# Side-chain choices in a minibinder for a Mangrovibacter EAL domain protein

An alanine on a target helix offers little more than a methyl group and its backbone, yet binder side chains gather around it. It belongs to an EAL domain-containing protein from Mangrovibacter, the target of this 63-residue minibinder. Every structure and binding outcome here comes from computational prediction, and none has been measured.

Target sequence: MLTGYKFESIRRLNNQGIIAWEMLSTLRPNIDAEVYFSSLPQEKRISLFANQVNYALYTPCAQCYYINADSEVFLSSTMAEVIAGHNFCQPKFALELTDLCNIMQLSSVQIRKLRQRITQLQAMNIQVWADDITPGLIHFLLKEKFYFYGVKIDKYVFWELRGHQNHLNDLVRTCQKLCAKVLIEGIENYHDFLSAQLSVADYGQGYMWKPVAHSFNLRTPGE

Starting binder sequence: MSLAEEVAEYMKKYAEELAKSPQGKFLLKYAKELLENKDEEFLRKGFKIIEKVTRRLVREARR

The predicted pose of the binder on its target:
Amino acid sequence: MLTGYKFESIRRLNNQGIIAWEMLSTLRPNIDAEVYFSSLPQEKRISLFANQVNYALYTPCAQCYYINADSEVFLSSTMAEVIAGHNFCQPKFALELTDLCNIMQLSSVQIRKLRQRITQLQAMNIQVWADDITPGLIHFLLKEKFYFYGVKIDKYVFWELRGHQNHLNDLVRTCQKLCAKVLIEGIENYHDFLSAQLSVADYGQGYMWKPVAHSFNLRTPGE
Amino acid sequence: MSLAEEVAEYMKKYAEELAKSPQGKFLLKYAKELLENKDEEFLRKGFKIIEKVTRRLVREARR
């Protein structure tokens, strides 16, 4: 099923410089990615995470890798082992929490444990990014005392707001209550880039910048 | 002095300097959450991490 990794650059909006690479798994061409990843059981999601961490630790790169993980992965024994072995002086990866849309379905005990794990990781210099933040979640996250290194504004939210610059700017300022850095997803062209830059968000990603591929079987990327 | 009191006094000593950086702010938040946990072994292990990171951050800030 998995054929390799795809790396999407994360860019500083003021100069387009690369600050990190988001690591994504690739699939065989005829496999529906949404169906495949949405059907993965917990143990396979944990195994996928562990393999990506191992790649990040042992593959030289000038920039940090961003690795996706859901709340079950954050709370797993595998994450505890990653923390126990972490060299918190030189982090090779950051984490993107992918399932915040479901946070209100968690028990109060699970929410507290997740918040504490996030704080622990960031105290150890592992950045945690809140993925796919929408306006509806911000109030809840503030009330539950979550604070992240960064917040990613979902591409569909950005696409809705890129024609309404004052609304986009207000969303960025509101996100800054939750984090130190704001990243805008879904930048597809130069007009999108200018809108994101004017919002005073820190970083951006999207199809404006070509991803880099690494295949497991046939070719080494970069040749 | 209890371990919890020791950790609290340590964090108070460095609070102003730690609050100047994002990692330092996370460390202050982590210490507060450790003190709420009421598990002494968890607090002891976490405090070792807190001491190591604090010493590095304070040293870097004073250069």
């Amino acid at each position: 099923m998995l054929t390799g990794y795809k790396f999407e650059s994360i860019r500083r909006l003021n100069n387009q410089g690369i600050i990190a690479w988001e690591m994504l798994s690739t699939l065989r061409p005829n496999i529906d990615a949404e169906v495949y990843f949405s059907s993965l059981p917990q143990e396979k999601r944990i195994s996928l995470f562990a393999n990506q961490v191992n790649y990040a630790l042992y593959t030289p790169c000038a920039q940090c890798y961003y690795i996706n993980a859901d709340s079950e992965v954050f709370l797993s024994s595998t994450m505890a082992e990653v923390i126990a072995g972490h060299n918190f002086c030189q982090p090779k990866f950051a984490l993107e929490l992918t399932d915040l849309c479901n946070i209100m379905q968690l028990s109060s005990v699970q929410i507290r444990k997740l918040r504490q794990r996030i704080t622990q990781l960031q105290a150890m210099n592992i950045q945690v990014w809140a993925d796919d933040i929408t306006p509806g979640l911000i109030h809840f996250l503030l009330k539950e005392k979550f604070y992240f290194y960064g917040v990613k504004i979902d591409k569909y939210v950005f696409w809705e707001l890129r024609g309404h610059q004052n609304h986009l700017n207000d969303l960025v300022r509101t996100c800054q209550k939750l984090c130190a850095k704001v990243l805008i997803e879904g930048i597809e062209n130069y007009h999108d880039f200018l809108s994101a830059q004017l919002s005073v968000a820190d970083y951006g990603q999207g199809y404006m910048w070509k991803p880099v591929a690494h295949s497991f079987n046939l070719r080494t990327p970069g040749e | 002095m209890s371990l919890a009191e020791e950790v609290a006094e340590y964090m108070k000593k460095y609070a102003e300097e730690l609050a100047k950086s994002p990692q330092g702010k996370f460390l202050l938040k982590y210490a507060k959450e450790l003190l709420e946990n009421k598990d002494e072994e968890f607090l002891r292990k976490g405090f070792k991490i807190i001491e190591k990171v604090t010493r590095r951050l304070v040293r870097e800030a004073r250069r």

That alanine is the target's A123. In the starting design, binder helix 2 meets the target's R115 to N125 stretch and the region around Y147, using Q23, F26, L27, K29, Y30 and E33. Binder helix 3 rests against the target's M124, F88 and C89. Each new design is made from the best design so far and compared with it.

## Design 1: Q23S

Which is predicted to bind the target more tightly, the Q23S variant or the starting design?

Result: The starting design, by a wide margin. On binder helix 2, Q23 hydrogen-bonds to the backbone of the target's A123 and lies against its N125. Serine is also polar, but probably too short to span that gap. The variant cannot be placed reliably on the target, so its contacts are unknown. Q23 stays.

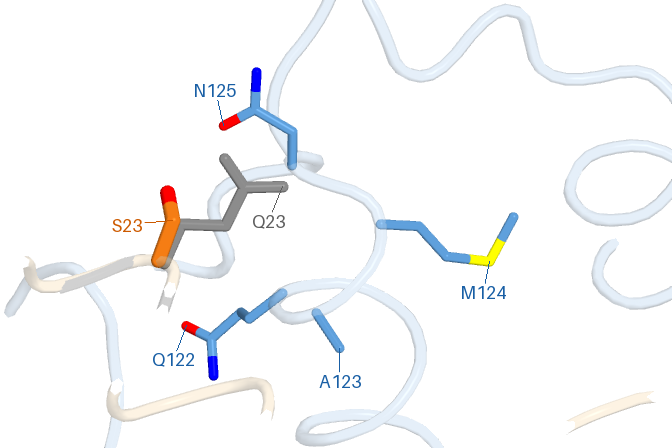
Q23S laid onto the earlier design's pose, with the old side chain in gray, the new one in orange and target residues Q122, A123, M124 and N125 in blue. In every panel, a dashed line is a polar contact in that particular model; the text counts only contacts that most of the models share.

## Design 2: E33D

Is E33D bad news for predicted binding?

Result: Yes, predicted binding suffers. The binder's E33, on helix 2, forms a salt bridge with the target's R115, hydrogen-bonds to its T119 and touches its Q116. Aspartate keeps the negative charge but is one methylene shorter, which may leave it unable to reach R115 and T119 together. No dependable model of the complex is available to check this. E33 is retained.

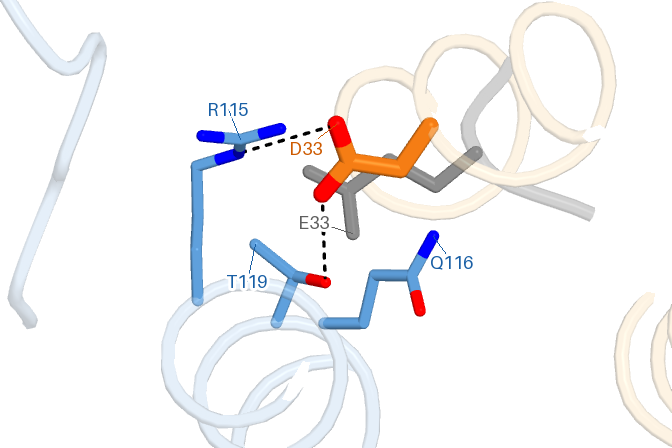
E33D beside target residues R115, Q116 and T119.

## Design 3: Q23E

How does Q23E affect the computed favourability of binding?

Result: It goes down sharply. Glutamate is about the size of glutamine, but its carboxylate cannot donate a hydrogen bond. If the binder's Q23 donates to the backbone carbonyl of the target's A123, this substitution would leave acceptor facing acceptor. That is an inference, since the variant's position on the target is uncertain. The starting design remains the best so far.

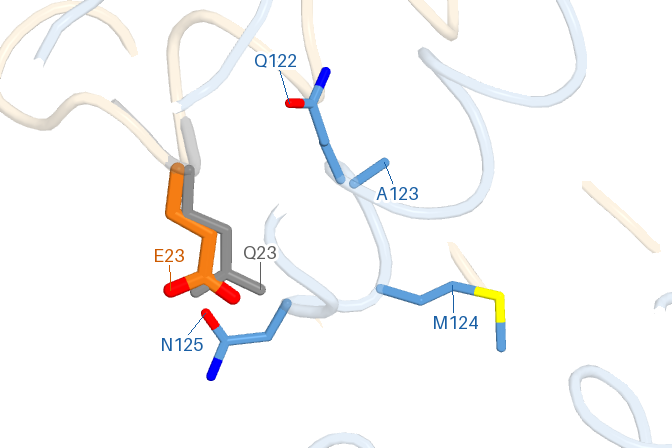
Q23E laid onto the earlier design's pose, near target residues A123 and N125.

## Design 4: N37D

Would you expect N37D to destabilise the binder–target complex?

Result: No, the complex is predicted to be much more stable. N37, on binder helix 2, has no lasting contact with the target. D37 forms a salt bridge with the target's R112 and a hydrogen bond to its Q116. Elsewhere, binder Y30 now touches target T119, and binder F42 touches target Q116. Adding a charge with little change in size seems to put an idle position to work beside an arginine. N37D is carried forward.

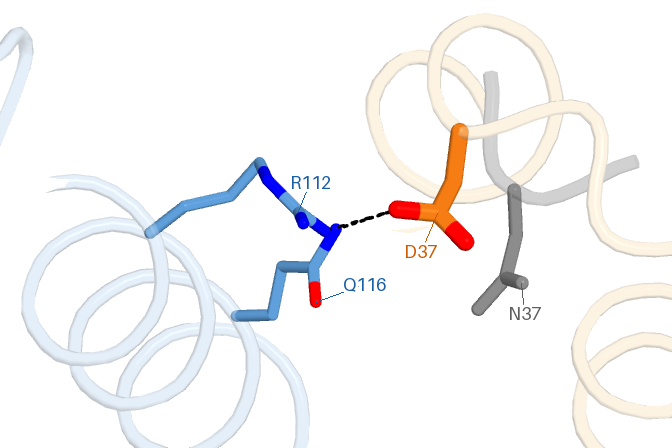
N37D with target residues R112 and Q116.

## Design 5: F26R

What happens to binding if we go with F26R?

Result: It is predicted to get much weaker. In the best design so far, F26 on helix 2 nestles against the target's Q122, A123 and Y147. Arginine replaces a nonpolar ring with a charged group that is probably costly to shield from water there. The variant has no trustworthy bound arrangement, and the substitution is dropped.

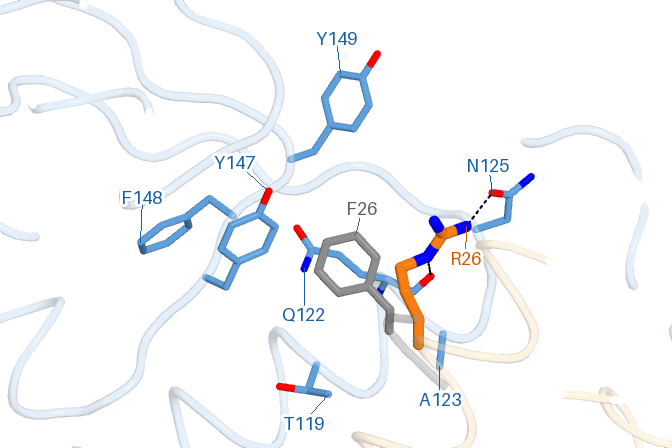
F26R among target residues including Q122, A123, N125 and Y147.

## Design 6: F26T

Judge the F26T variant: does predicted binding to the target drop?

Result: Yes, steeply. Threonine is small, polar and branched close to the backbone. It likely leaves empty much of the space that the binder's F26 fills between the target's A123 and Y147, although the modelled complex is too uncertain to show this. The N37D design remains the best so far.

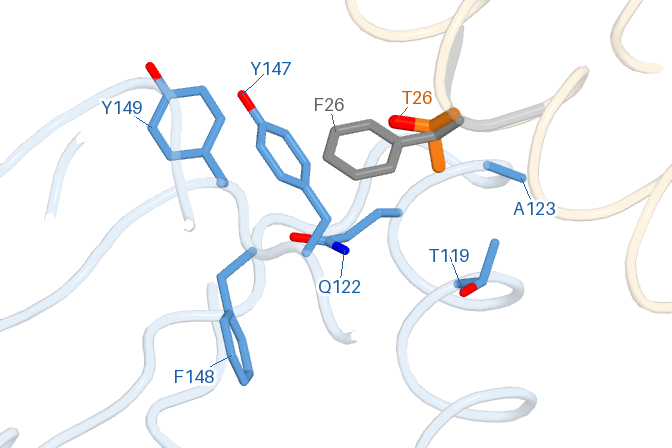
F26T laid onto the earlier design's pose, near target residues Q122, A123 and Y147.

## Design 7: K38G

Compare the K38G variant with the best design so far: which is expected to bind more tightly?

Result: Neither; they look about equivalent. Position 38 lies in a binder loop, and neither lysine nor glycine keeps up any contact with the target. Removing the side chain apparently takes nothing from the interface. With no clear gain, K38G is not carried forward.

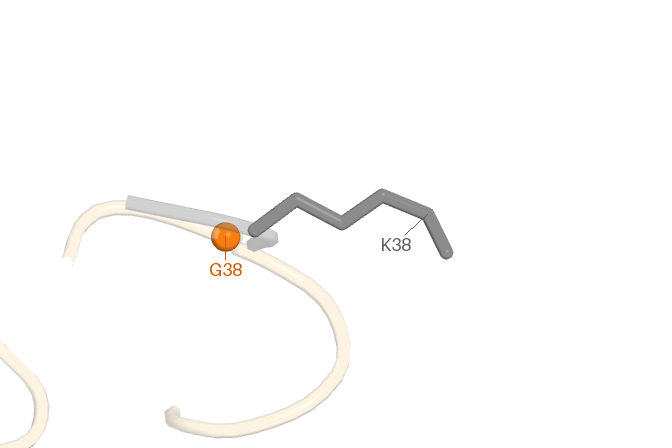
K38G, with no target residue close enough to be drawn.

## Design 8: Q23S

Made in the current best design, is Q23S bad news for binding?

Result: Yes, predicted binding suffers badly, as it does in the starting design. The binder's Q23 still hydrogen-bonds to the backbone of target A123 and touches target N125, while the serine variant again finds no convincing placement. The gain from N37D does not appear to make those contacts dispensable. Q23 is kept.

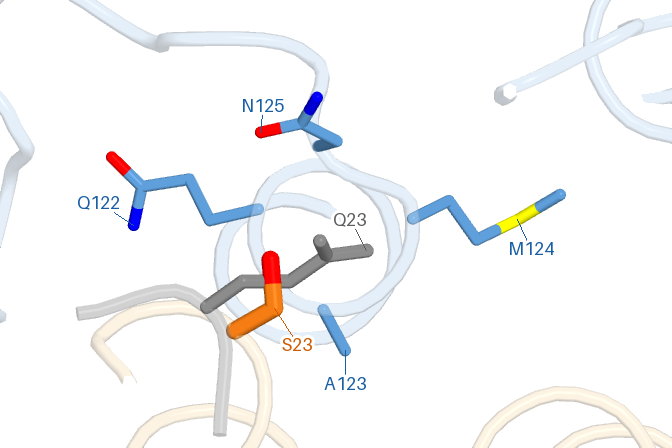
Q23S beside target residues Q122, A123, M124 and N125.

## Design 9: E33Q

How is the predicted thermodynamic favourability of binding affected by E33Q?

Result: It falls a long way. Like glutamate, the binder's Q33 touches the target's Q116 and T119 and hydrogen-bonds to T119, and it adds a backbone hydrogen bond with Q116. Being neutral, however, it loses the salt bridge to target R115. Binder K29 also loses its hydrogen bond to the backbone of target K145, along with its closeness to the like-charged R115. Taken with E33D, this suggests that position 33 needs both charge and reach. Glutamate stays.

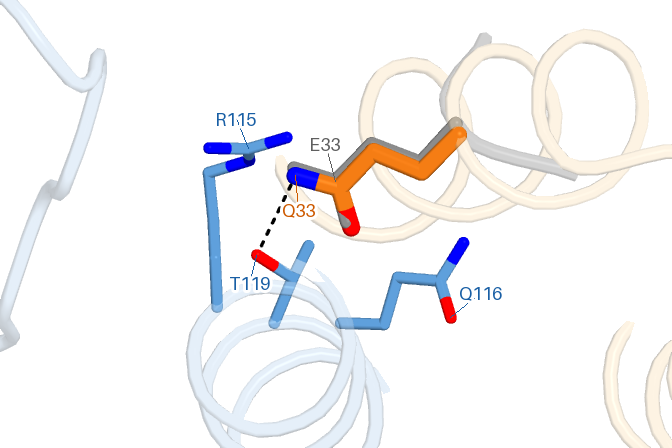
E33Q with target residues R115, Q116 and T119.

## Design 10: Y30T

Would you expect Y30T to make the complex less stable?

Result: Yes, a large destabilisation is predicted. Y30, on binder helix 2, lies across the target's T119, Q120 and A123 and hydrogen-bonds to Q120. Threonine also has a hydroxyl, but without the ring it probably can neither cover that helical surface nor reach the same partner. Its contacts cannot be read with any certainty. Y30 is retained.

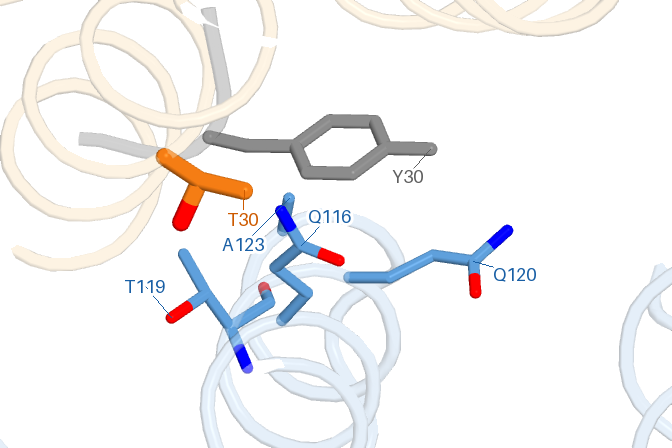
Y30T laid onto the earlier design's pose, with target residues Q116, T119, Q120 and A123.

## Design 11: F26I

What happens to modelled binding with F26I?

Result: It becomes far weaker. The binder's I26 still touches the target's Q122 and A123, but loses the contact that phenylalanine makes with target Y147. Being hydrophobic therefore seems insufficient here, as a short, branched side chain may not extend far enough. The substitution is set aside.

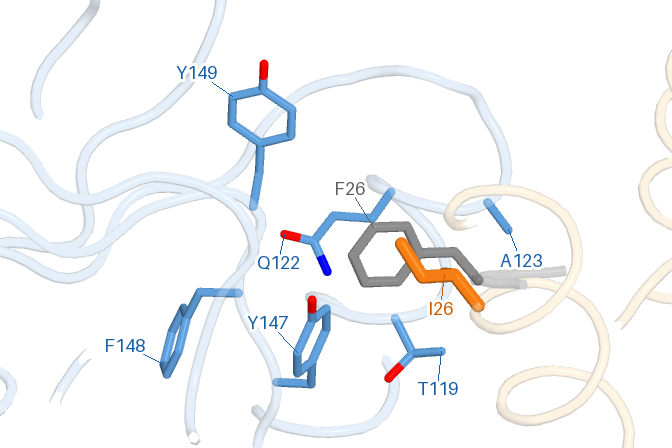
F26I among target residues including Q122, A123 and Y147.

## Design 12: F26E

Judge the F26E variant: is binding expected to drop?

Result: Yes, the predicted drop is large. Glutamate brings a carboxylate to the spot where the binder's F26 ring meets the target's Q122, A123 and Y147, and no reliable complex emerges. Since arginine also fares poorly, this patch seems to disfavour charge of either sign. The best design so far is unchanged.

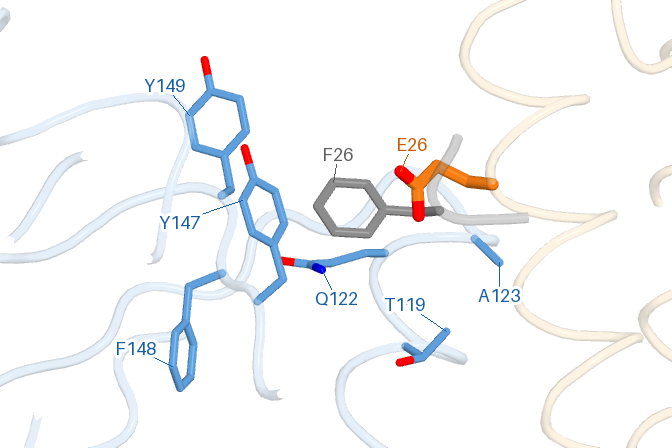
F26E near target residues Q122, A123 and Y147.

## Design 13: F26Y

Which is predicted to hold the target more tightly, the F26Y variant or the best design so far?

Result: The best design so far, by a large margin. The binder's Y26 touches the target's Q122, A123 and Y147 just as F26 does, so its own contacts do not explain the result. Elsewhere, binder Y30 loses contact with target T119 and A123, while binder D37 gains a salt bridge to target K113, and binder I49 and R56 pick up target Q120 and F88, respectively. Perhaps the added hydroxyl is hard to accommodate and shifts the binder. F26Y is not kept.

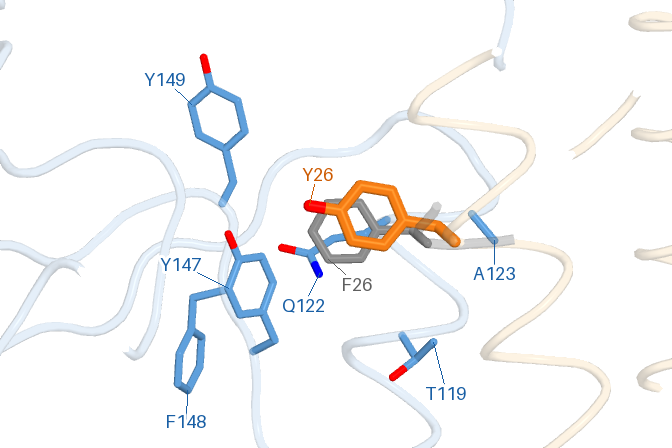
F26Y with target residues including T119, Q122, A123 and Y147.

## Design 14: F42E

Does F42E spell trouble for binding?

Result: No, predicted binding rises. F42, on binder helix 3, leans on the target's Q116, whereas E42 has no persistent target contact. Binder R56 gains contact with target F88, but binder Y30 no longer touches target T119, and target Q116 loses its contact with binder E33 and its hydrogen bond with binder D37. These changes do not readily explain the gain. One possibility is longer-range attraction between the new negative charge and the target's R112, K113 and R115. F42E is carried forward with N37D.

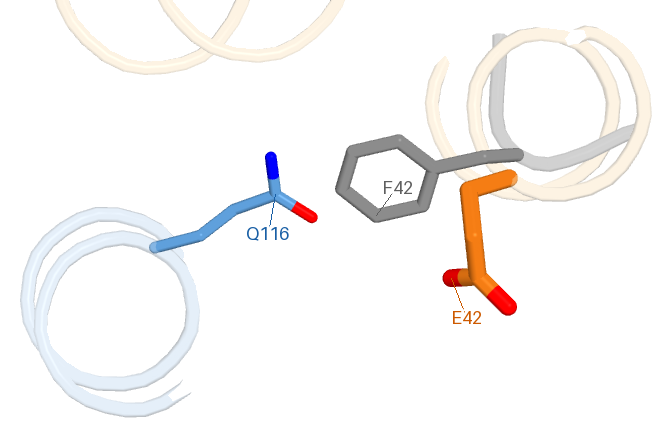
F42E beside target residue Q116.

## Design 15: F26M

What does F26M do to the computed favourability of binding?

Result: It goes up. The binder's M26 meets the same target residues as phenylalanine, Q122, A123 and Y147, so the contacts alone do not account for the difference. Methionine reaches Y147, unlike isoleucine, and lacks the charge or hydroxyl of the other replacements tried here. Its flexible, unbranched chain may also fit the patch more closely than a rigid ring. F26M is kept.

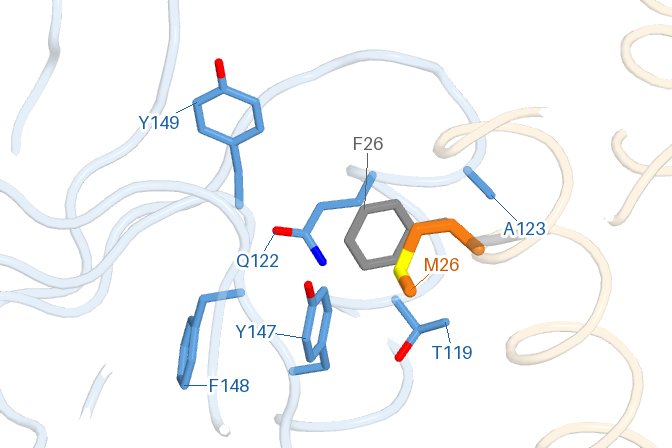
F26M among target residues including Q122, A123 and Y147.

## What this target wants from a binder

The best design overall is F26M/N37D/F42E. It is predicted to bind far better than the starting design, and its interface is modelled with confidence.

Final binder sequence: MSLAEEVAEYMKKYAEELAKSPQGKMLLKYAKELLEDKDEEELRKGFKIIEKVTRRLVREARR

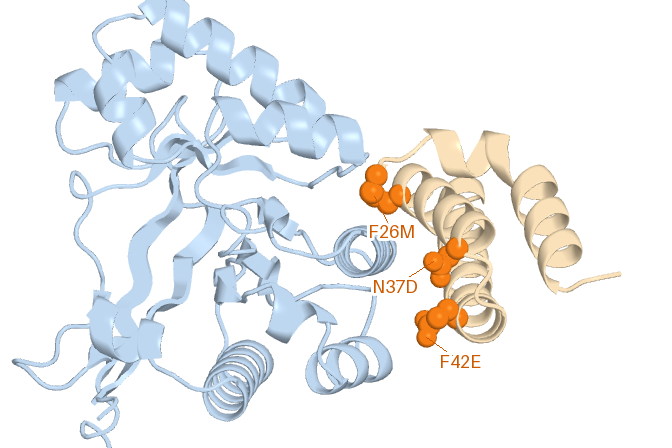
The whole final complex, with the target in pale blue, the binder in pale orange and the side chains changed by F26M/N37D/F42E as orange spheres.

The predictions favour an interface carried by binder positions 23, 26, 30 and 33 on helix 2. Glutamine suits position 23, where it hydrogen-bonds to the backbone of target A123. Position 26 calls for a nonpolar side chain that reaches target Y147, with methionine ahead of phenylalanine. Tyrosine at 30 supplies a broad ring and a hydrogen bond to target Q120, and glutamate at 33 has the length and charge to engage target R115 and T119. On helix 3, binder I49 covers target M124 and binder K52, V53 and R56 gather at target F88, though no substitution tests them.

The predictions also favour acidic residues at binder positions 37 and 42. Neither holds a steady target contact in the final model, so their benefit may come from general attraction to the target's basic residues. What they advise avoiding is a shorter side chain at binder position 23, 30 or 33, an acid at 23, loss of the charge at 33, and a charged, hydroxyl-bearing or short branched residue at 26.